Scientist: What surface does this nanobody cover on MJ0327, an uncharacterized protein from Methanocaldococcus jannaschii?

Target: MINMKVAISMDVDKISNSFEDCKYFLIVRIDDNEVKSTKVIFNDESGKKSIVKENVNAIICKNISEENYKKFSKKIEIYHAEGDDVDKNISLFIEGELSKISNP

Starting nanobody: EVQLVESGGGLVQPGRSLTLSCAASGFEFDENVMGWYRQAPGKQRELVAAILGPAPRDADSVKGRFTISRDNAKNSIYLQMNSLRPEDTALYYCAAHDDGRVQGYWGQGTQVTVSS

In silico complex, binder last:
Amino acid sequence: MINMKVAISMDVDKISNSFEDCKYFLIVRIDDNEVKSTKVIFNDESGKKSIVKENVNAIICKNISEENYKKFSKKIEIYHAEGDDVDKNISLFIEGELSKISNP
Amino acid sequence: EVQLVESGGGLVQPGRSLTLSCAASGFEFDENVMGWYRQAPGKQRELVAAILGPAPRDADSVKGRFTISRDNAKNSIYLQMNSLRPEDTALYYCAAHDDGRVQGYWGQGTQVTVSS
């Protein structure tokens, strides 16, 4: 997996149950199948706009509303998190083992 | 290394208030996410309140009983717990997420017991 940015909806150190109500977004840059950097974006009105501006290629979340799915899926692939462990889900994403959310 | 030390737990009667403190050391980032989690016996650890960024923000407090705050001069966060109920009995943990890391940091926890 080369030069990918992934946004993960977070509550402190776990993946949030809700994309809409998460506390922040963790932006993970992956290149050559390795995490190269991370960045935190707070989930407020400006933070959701920043996800678009960050040129994110993918979103990992447990649940997402139909409204937000339609908004982001135009340019961003959305994946269903398996549980709430961030490292595990990043590993699964790199290995191509997370399922896309194609019909929320 | 980052260390988080909780204090202020104890035994309290229902309806009373308690303030928890979390002192951080080795913690230099103003944009760090910090929060309080709790774990009751036989239950999963759950988020109680969070504070985001360089300035304190109120917790996501649908019920309005708990309030998180931050003192940047002391590098500490606090949890004001009002109107305590027996179901608030748990081990309370301070947690932090630091930029550039995937994993967060956890304290050892402080026990809160709400009982008659």

Colleague: A stretch of strands and neighboring loops and helices, mixing hydrophobic and charged side chains. Every structure and binding outcome here is computed, not measured. Nanobody numbering is sequential, not an antibody scheme.

Scientist: Each round builds on the best design so far, the baseline. We begin with V33M in CDR1 and A95V and Q103A in CDR3, whose original contacts are unknown because the start has no reliable pose. What's the predicted effect?

Colleague: Neutral. The nanobody still finds no convincing placement, so the start remains the baseline.

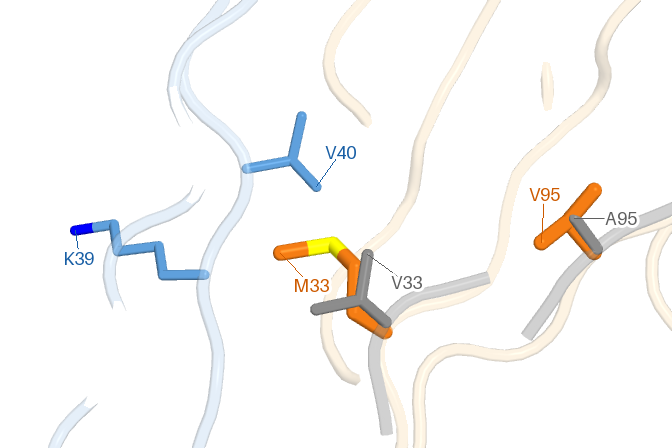
V33M and A95V near target K39 and V40, with the old binder overlaid on the new pose, old side chains gray, new ones orange and target residues blue. Here and below, any dashes link polar atoms that lie close in one sampled model; the discussion ignores those that don't recur across predictions.

Scientist: How does L52F in CDR2, again without known contacts, alter the interaction?

Colleague: The predicted interaction is greatly enhanced, and this becomes the baseline. A credible pose appears, with F52 against target F42. Pairing two aromatic rings probably supplies an anchor that leucine cannot.

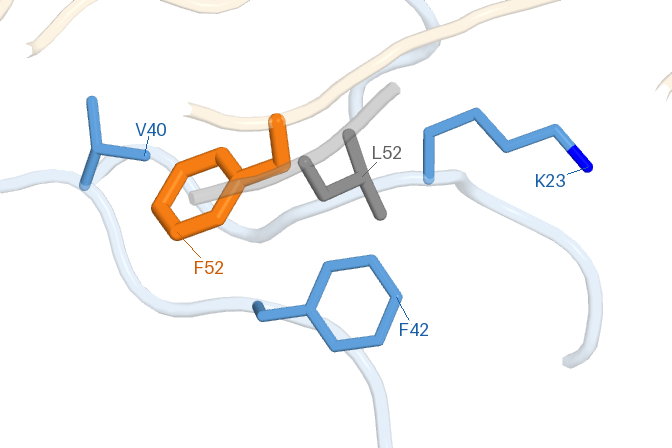
L52F with target K23, V40 and F42.

Scientist: R57 in CDR2 only grazes target F42. Would you expect R57I to loosen the hold?

Colleague: Yes, the modelled hold loosens, so R57 stays. Isoleucine rests against target K23 and F42, and contacts appear elsewhere, including binder F52 with target I41. Those gains don't explain the decline.

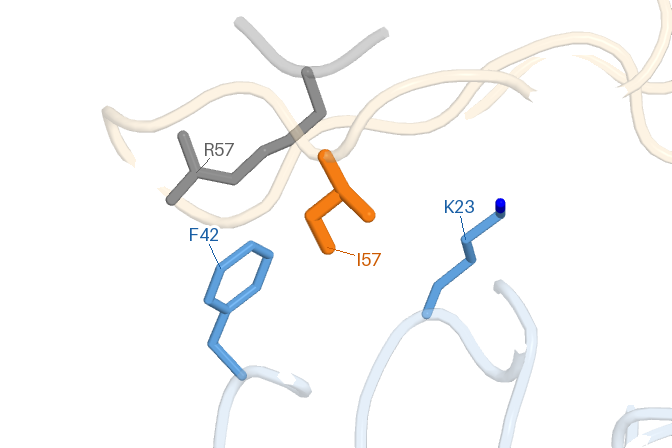
R57I with target K23 and F42.

Scientist: In CDR3, A96 brushes target V12 and D13, V102 nestles against target V35, V86, D87 and I90, and Q103 meets target D87. Is binding impaired by A96K, V102K and Q103R?

Colleague: Yes, severely in the prediction, and the swaps are dropped. No dependable pose remains. Lysine at 102 may resist burial in that largely hydrophobic patch, though any of these swaps could contribute.

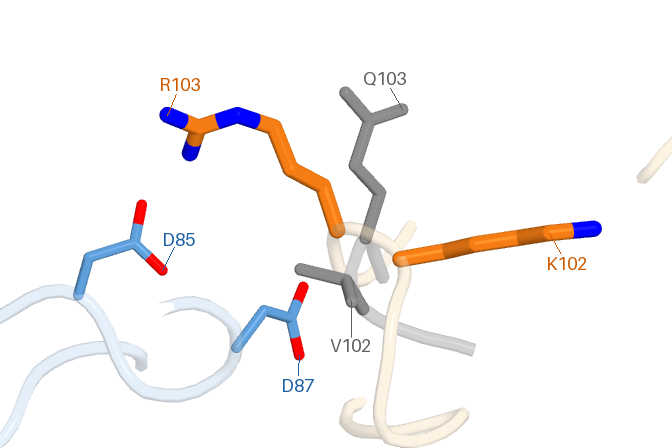
V102K and Q103R near target D85 and D87, with the old binder overlaid on the new pose.

Scientist: The backbone of R101 in CDR3 hydrogen-bonds to target T38. With the contacts at 57 and 102 as before, do R57V, R101N and V102F weaken binding?

Colleague: Yes, predicted binding falls sharply, so the baseline stands. The placement becomes uncertain. Phenylalanine might be too bulky for valine's spot, but this round doesn't isolate it.

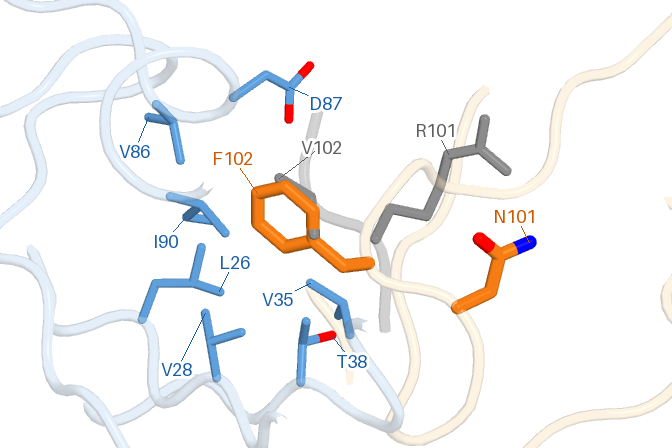
V102F and R101N with target L26, V28, V35, T38, V86, D87 and I90.

Scientist: Binder F52 and R57 touch target F42, while the backbone of G104 in CDR3 hydrogen-bonds to target D13. What's the effect of F52M, R57V and G104N?

Colleague: Strongly negative, as computed, and none is kept. The nanobody loses its defined pose. Removing the aromatic ring or glycine's backbone freedom could each be responsible.

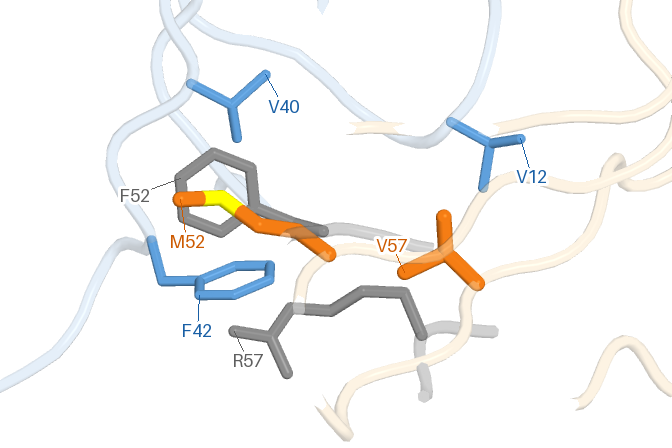
F52M and R57V near target V12, V40 and F42, with the old binder overlaid on the new pose.

Scientist: P56 in CDR2 has no lasting contact. H97 in CDR3 lies against target Y24 and L26, hydrogen-bonding to the tyrosine, and V102 occupies its hydrophobic patch. How do P56T, H97F and V102L alter the interaction?

Colleague: The modelled interaction is greatly diminished, leaving the baseline unchanged. There is no trustworthy pose to inspect. Phenylalanine cannot make histidine's hydrogen bond, and losing proline may relax CDR2, but neither is an established cause.

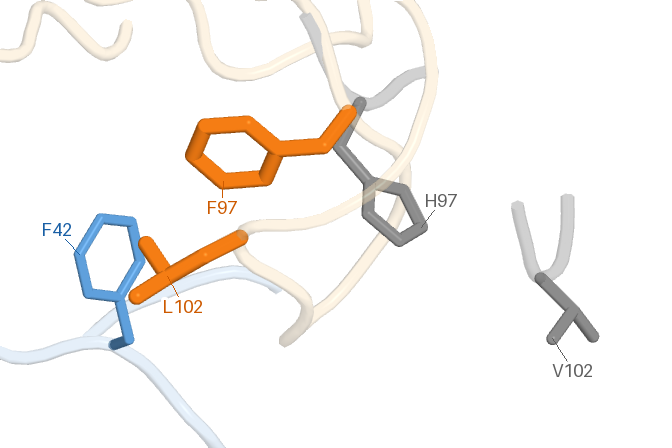
V102L and H97F near target F42, with the old binder overlaid on the new pose.

Scientist: A50 in CDR2 sits against target K23. Would A50Q loosen the hold, together with V102S at the hydrophobic patch and G104Y beside target D13?

Colleague: Yes, the expected hold is far looser, and all are discarded. No clear pose survives. Larger residues at 50 and 104 may crowd the interface, while serine offers less hydrophobic surface.

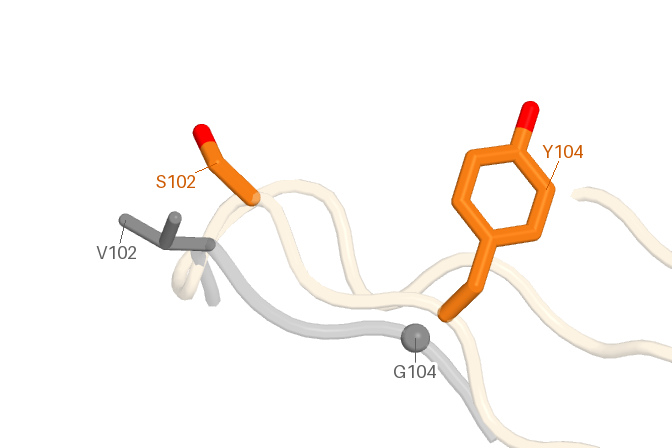
V102S and G104Y, with the old binder overlaid on the new pose and no target residue close enough to draw.

Scientist: Is binding impaired by R101I alone, where the binder's backbone bonds to target T38?

Colleague: Yes, predicted binding is badly impaired, so R101 stays. The pose becomes unreliable, which a backbone contact alone doesn't explain. Arginine may help maintain the loop's shape or complement the target's acidic residues.

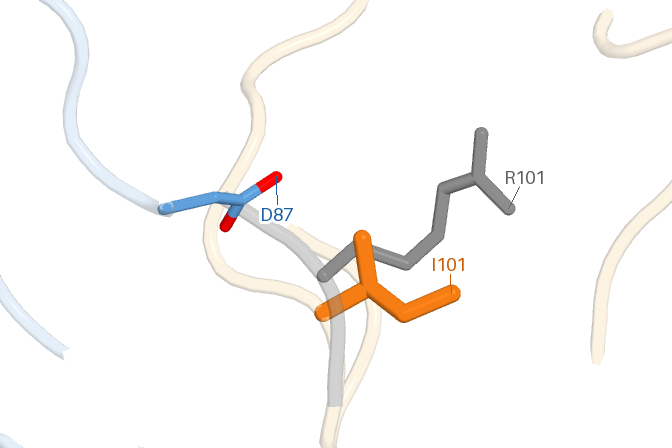
R101I near target D87, with the old binder overlaid on the new pose.

Scientist: D99 in CDR3 hydrogen-bonds to the backbone of target V40. Does D99L weaken binding, combined with R57S beside target F42 and V102L at the hydrophobic patch?

Colleague: No, the combination strengthens predicted binding and becomes the baseline. S57 rests on target F42, L99 skims target Y24, L26, T38 and V40, and L102 retains only target V35. In the framework, Y37 gains a hydrogen bond to target D13, and R45 a salt bridge to target D84. Binder H97 shifts its packing from target Y24 to D13, and the backbone bonds to target T38 disappear. The benefit may come from this broader resettling, with no single swap earning the credit.

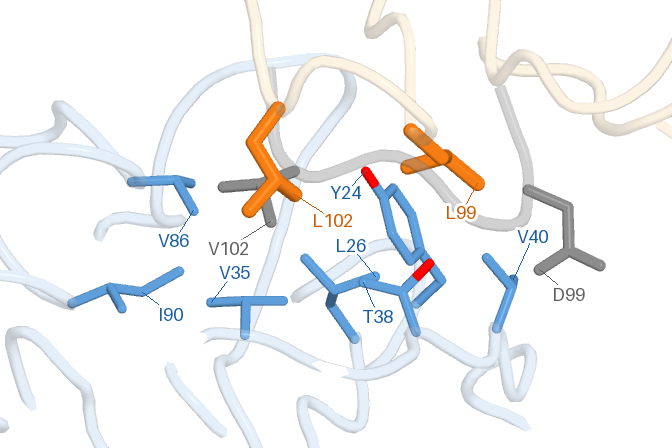
V102L and D99L with target Y24, L26, V35, T38, V40, V86 and I90.

Scientist: S57 touches target F42, while F29 in CDR1 and D58 in CDR2 have no consistent partners. What's the effect of F29V, S57I and D58Y?

Colleague: Negative, by prediction, so the baseline holds. I57 still meets target F42, and V29 and Y58 make no lasting contact. Binder R45 gains a salt bridge to target D13 but approaches positively charged target K14, while binder Y37 loses its bond to that aspartate's backbone. These shifts might account for the cost.

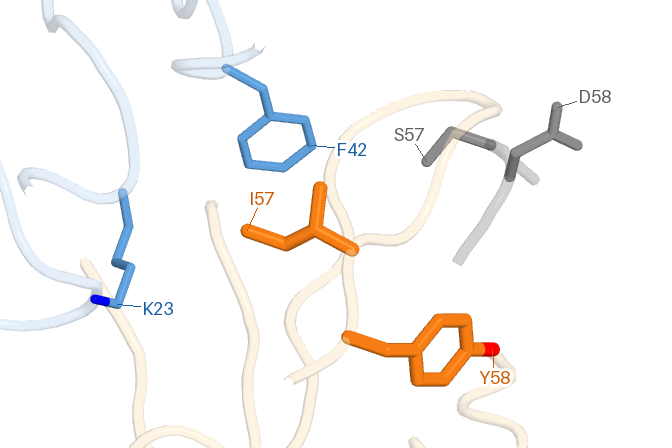
S57I and D58Y near target K23 and F42, with the old binder overlaid on the new pose.

Scientist: A55 in CDR2, like D58, lacks a steady partner, and S57 remains on target F42. How do A55R, S57N and D58Y alter the interaction?

Colleague: The computed interaction is enhanced, and all three carry forward. R55 lies against target F42 and forms a salt bridge with target D44. N57 hydrogen-bonds to the backbones of target K23 and N43 while fitting against target K23, F42 and D44. The backbone of Y58 also bonds to target K23. Elsewhere, binder K63 pairs with target E45, and binder L99 settles onto target V40. Matching charge and hydrogen bonds along this acidic loop probably helps, though the swaps' contributions aren't separated.

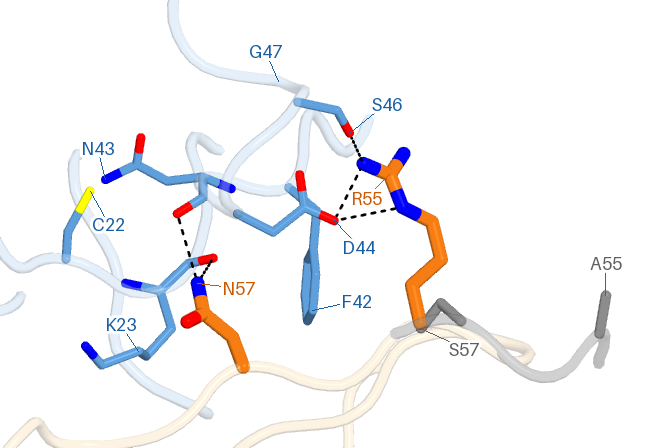
S57N and A55R near target K23, F42, N43, D44 and their neighbors, with the old binder overlaid on the new pose.

Scientist: With N57 bridging those target backbones, would you expect N57R to loosen the hold?

Colleague: Yes, it is predicted to loosen, so N57 stays. Arginine keeps the bonds to target K23 and N43 but stops packing against target F42 and D44, and the salt bridges to target D84 and E45 vanish. Compact asparagine apparently lets the whole interface seat better.

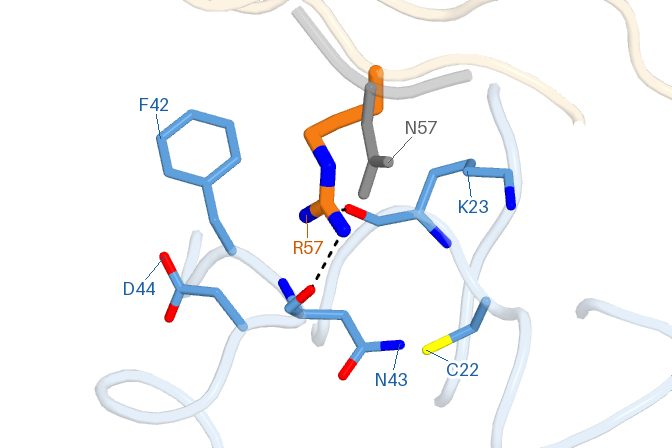
N57R with target C22, K23, F42, N43 and D44.

Scientist: P54 in CDR2 has no stable contact, and Q103 grazes target D87. H97 hydrogen-bonds to target Y24 and the V12 backbone, and touches target D13 and V86. Is binding impaired by P54D, H97L and Q103R?

Colleague: No, predicted binding is roughly preserved, but the baseline stays. D54 finds no partner, L97 keeps only the packing against target D13, and R103 forms a salt bridge with target D87. Binder L102 gains contact with target T38 and V86, while the bridges to target D84 and E45 are lost. Gains and losses plausibly cancel.

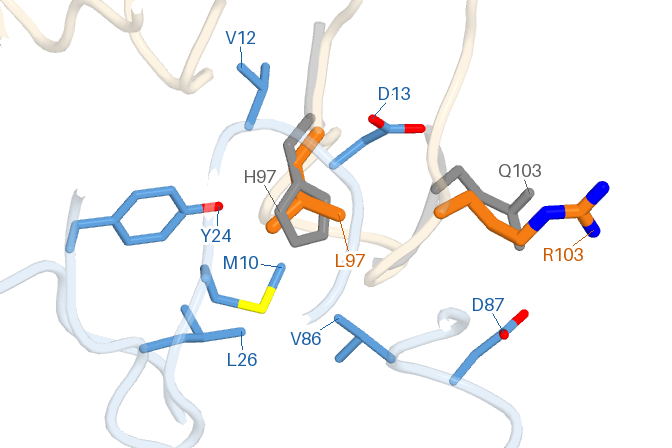
H97L and Q103R with target M10, V12, D13, Y24, L26, V86 and D87.

Scientist: Which design comes out best overall?

Colleague: The one carrying L52F, A55R, R57N, D58Y, D99L and V102L. It has a confidently modelled interface and is predicted to bind far better than the start.

Final nanobody: EVQLVESGGGLVQPGRSLTLSCAASGFEFDENVMGWYRQAPGKQRELVAAIFGPRPNYADSVKGRFTISRDNAKNSIYLQMNSLRPEDTALYYCAAHDLGRLQGYWGQGTQVTVSS

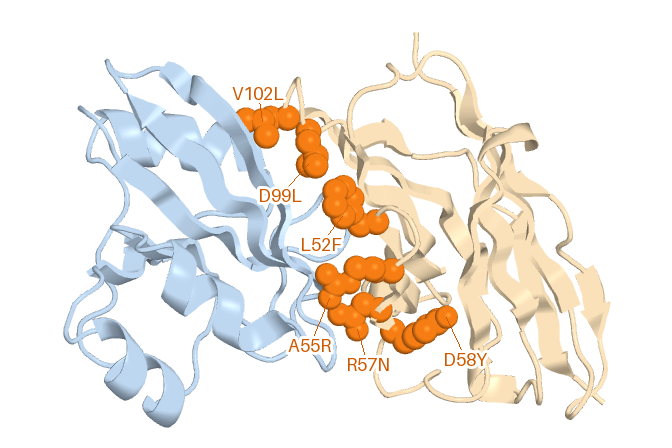
The final complex, with the target pale blue, the binder pale orange and side chains that differ from the start as orange spheres.

Scientist: So what does this target want from a binder?

Colleague: The predictions favor an aromatic ring at binder position 52 against target F42, the clearest single gain, and compact, polar asparagine at 57 to engage the target's backbone. Within combinations, they favor arginine at 55 beside target D44, and leucines at 99 and 102 against target V40 and V35. Unchanged binder residues also carry the interface: V33, Y37, H97 and W106 surround target V12 to K14, while R45 and K63 pair with acidic residues.

They disfavor isoleucine at 57 or 101, and arginine in place of N57. Charged, small polar or aromatic residues at 102, and replacements for G104, also look risky, although that evidence comes only from combined swaps.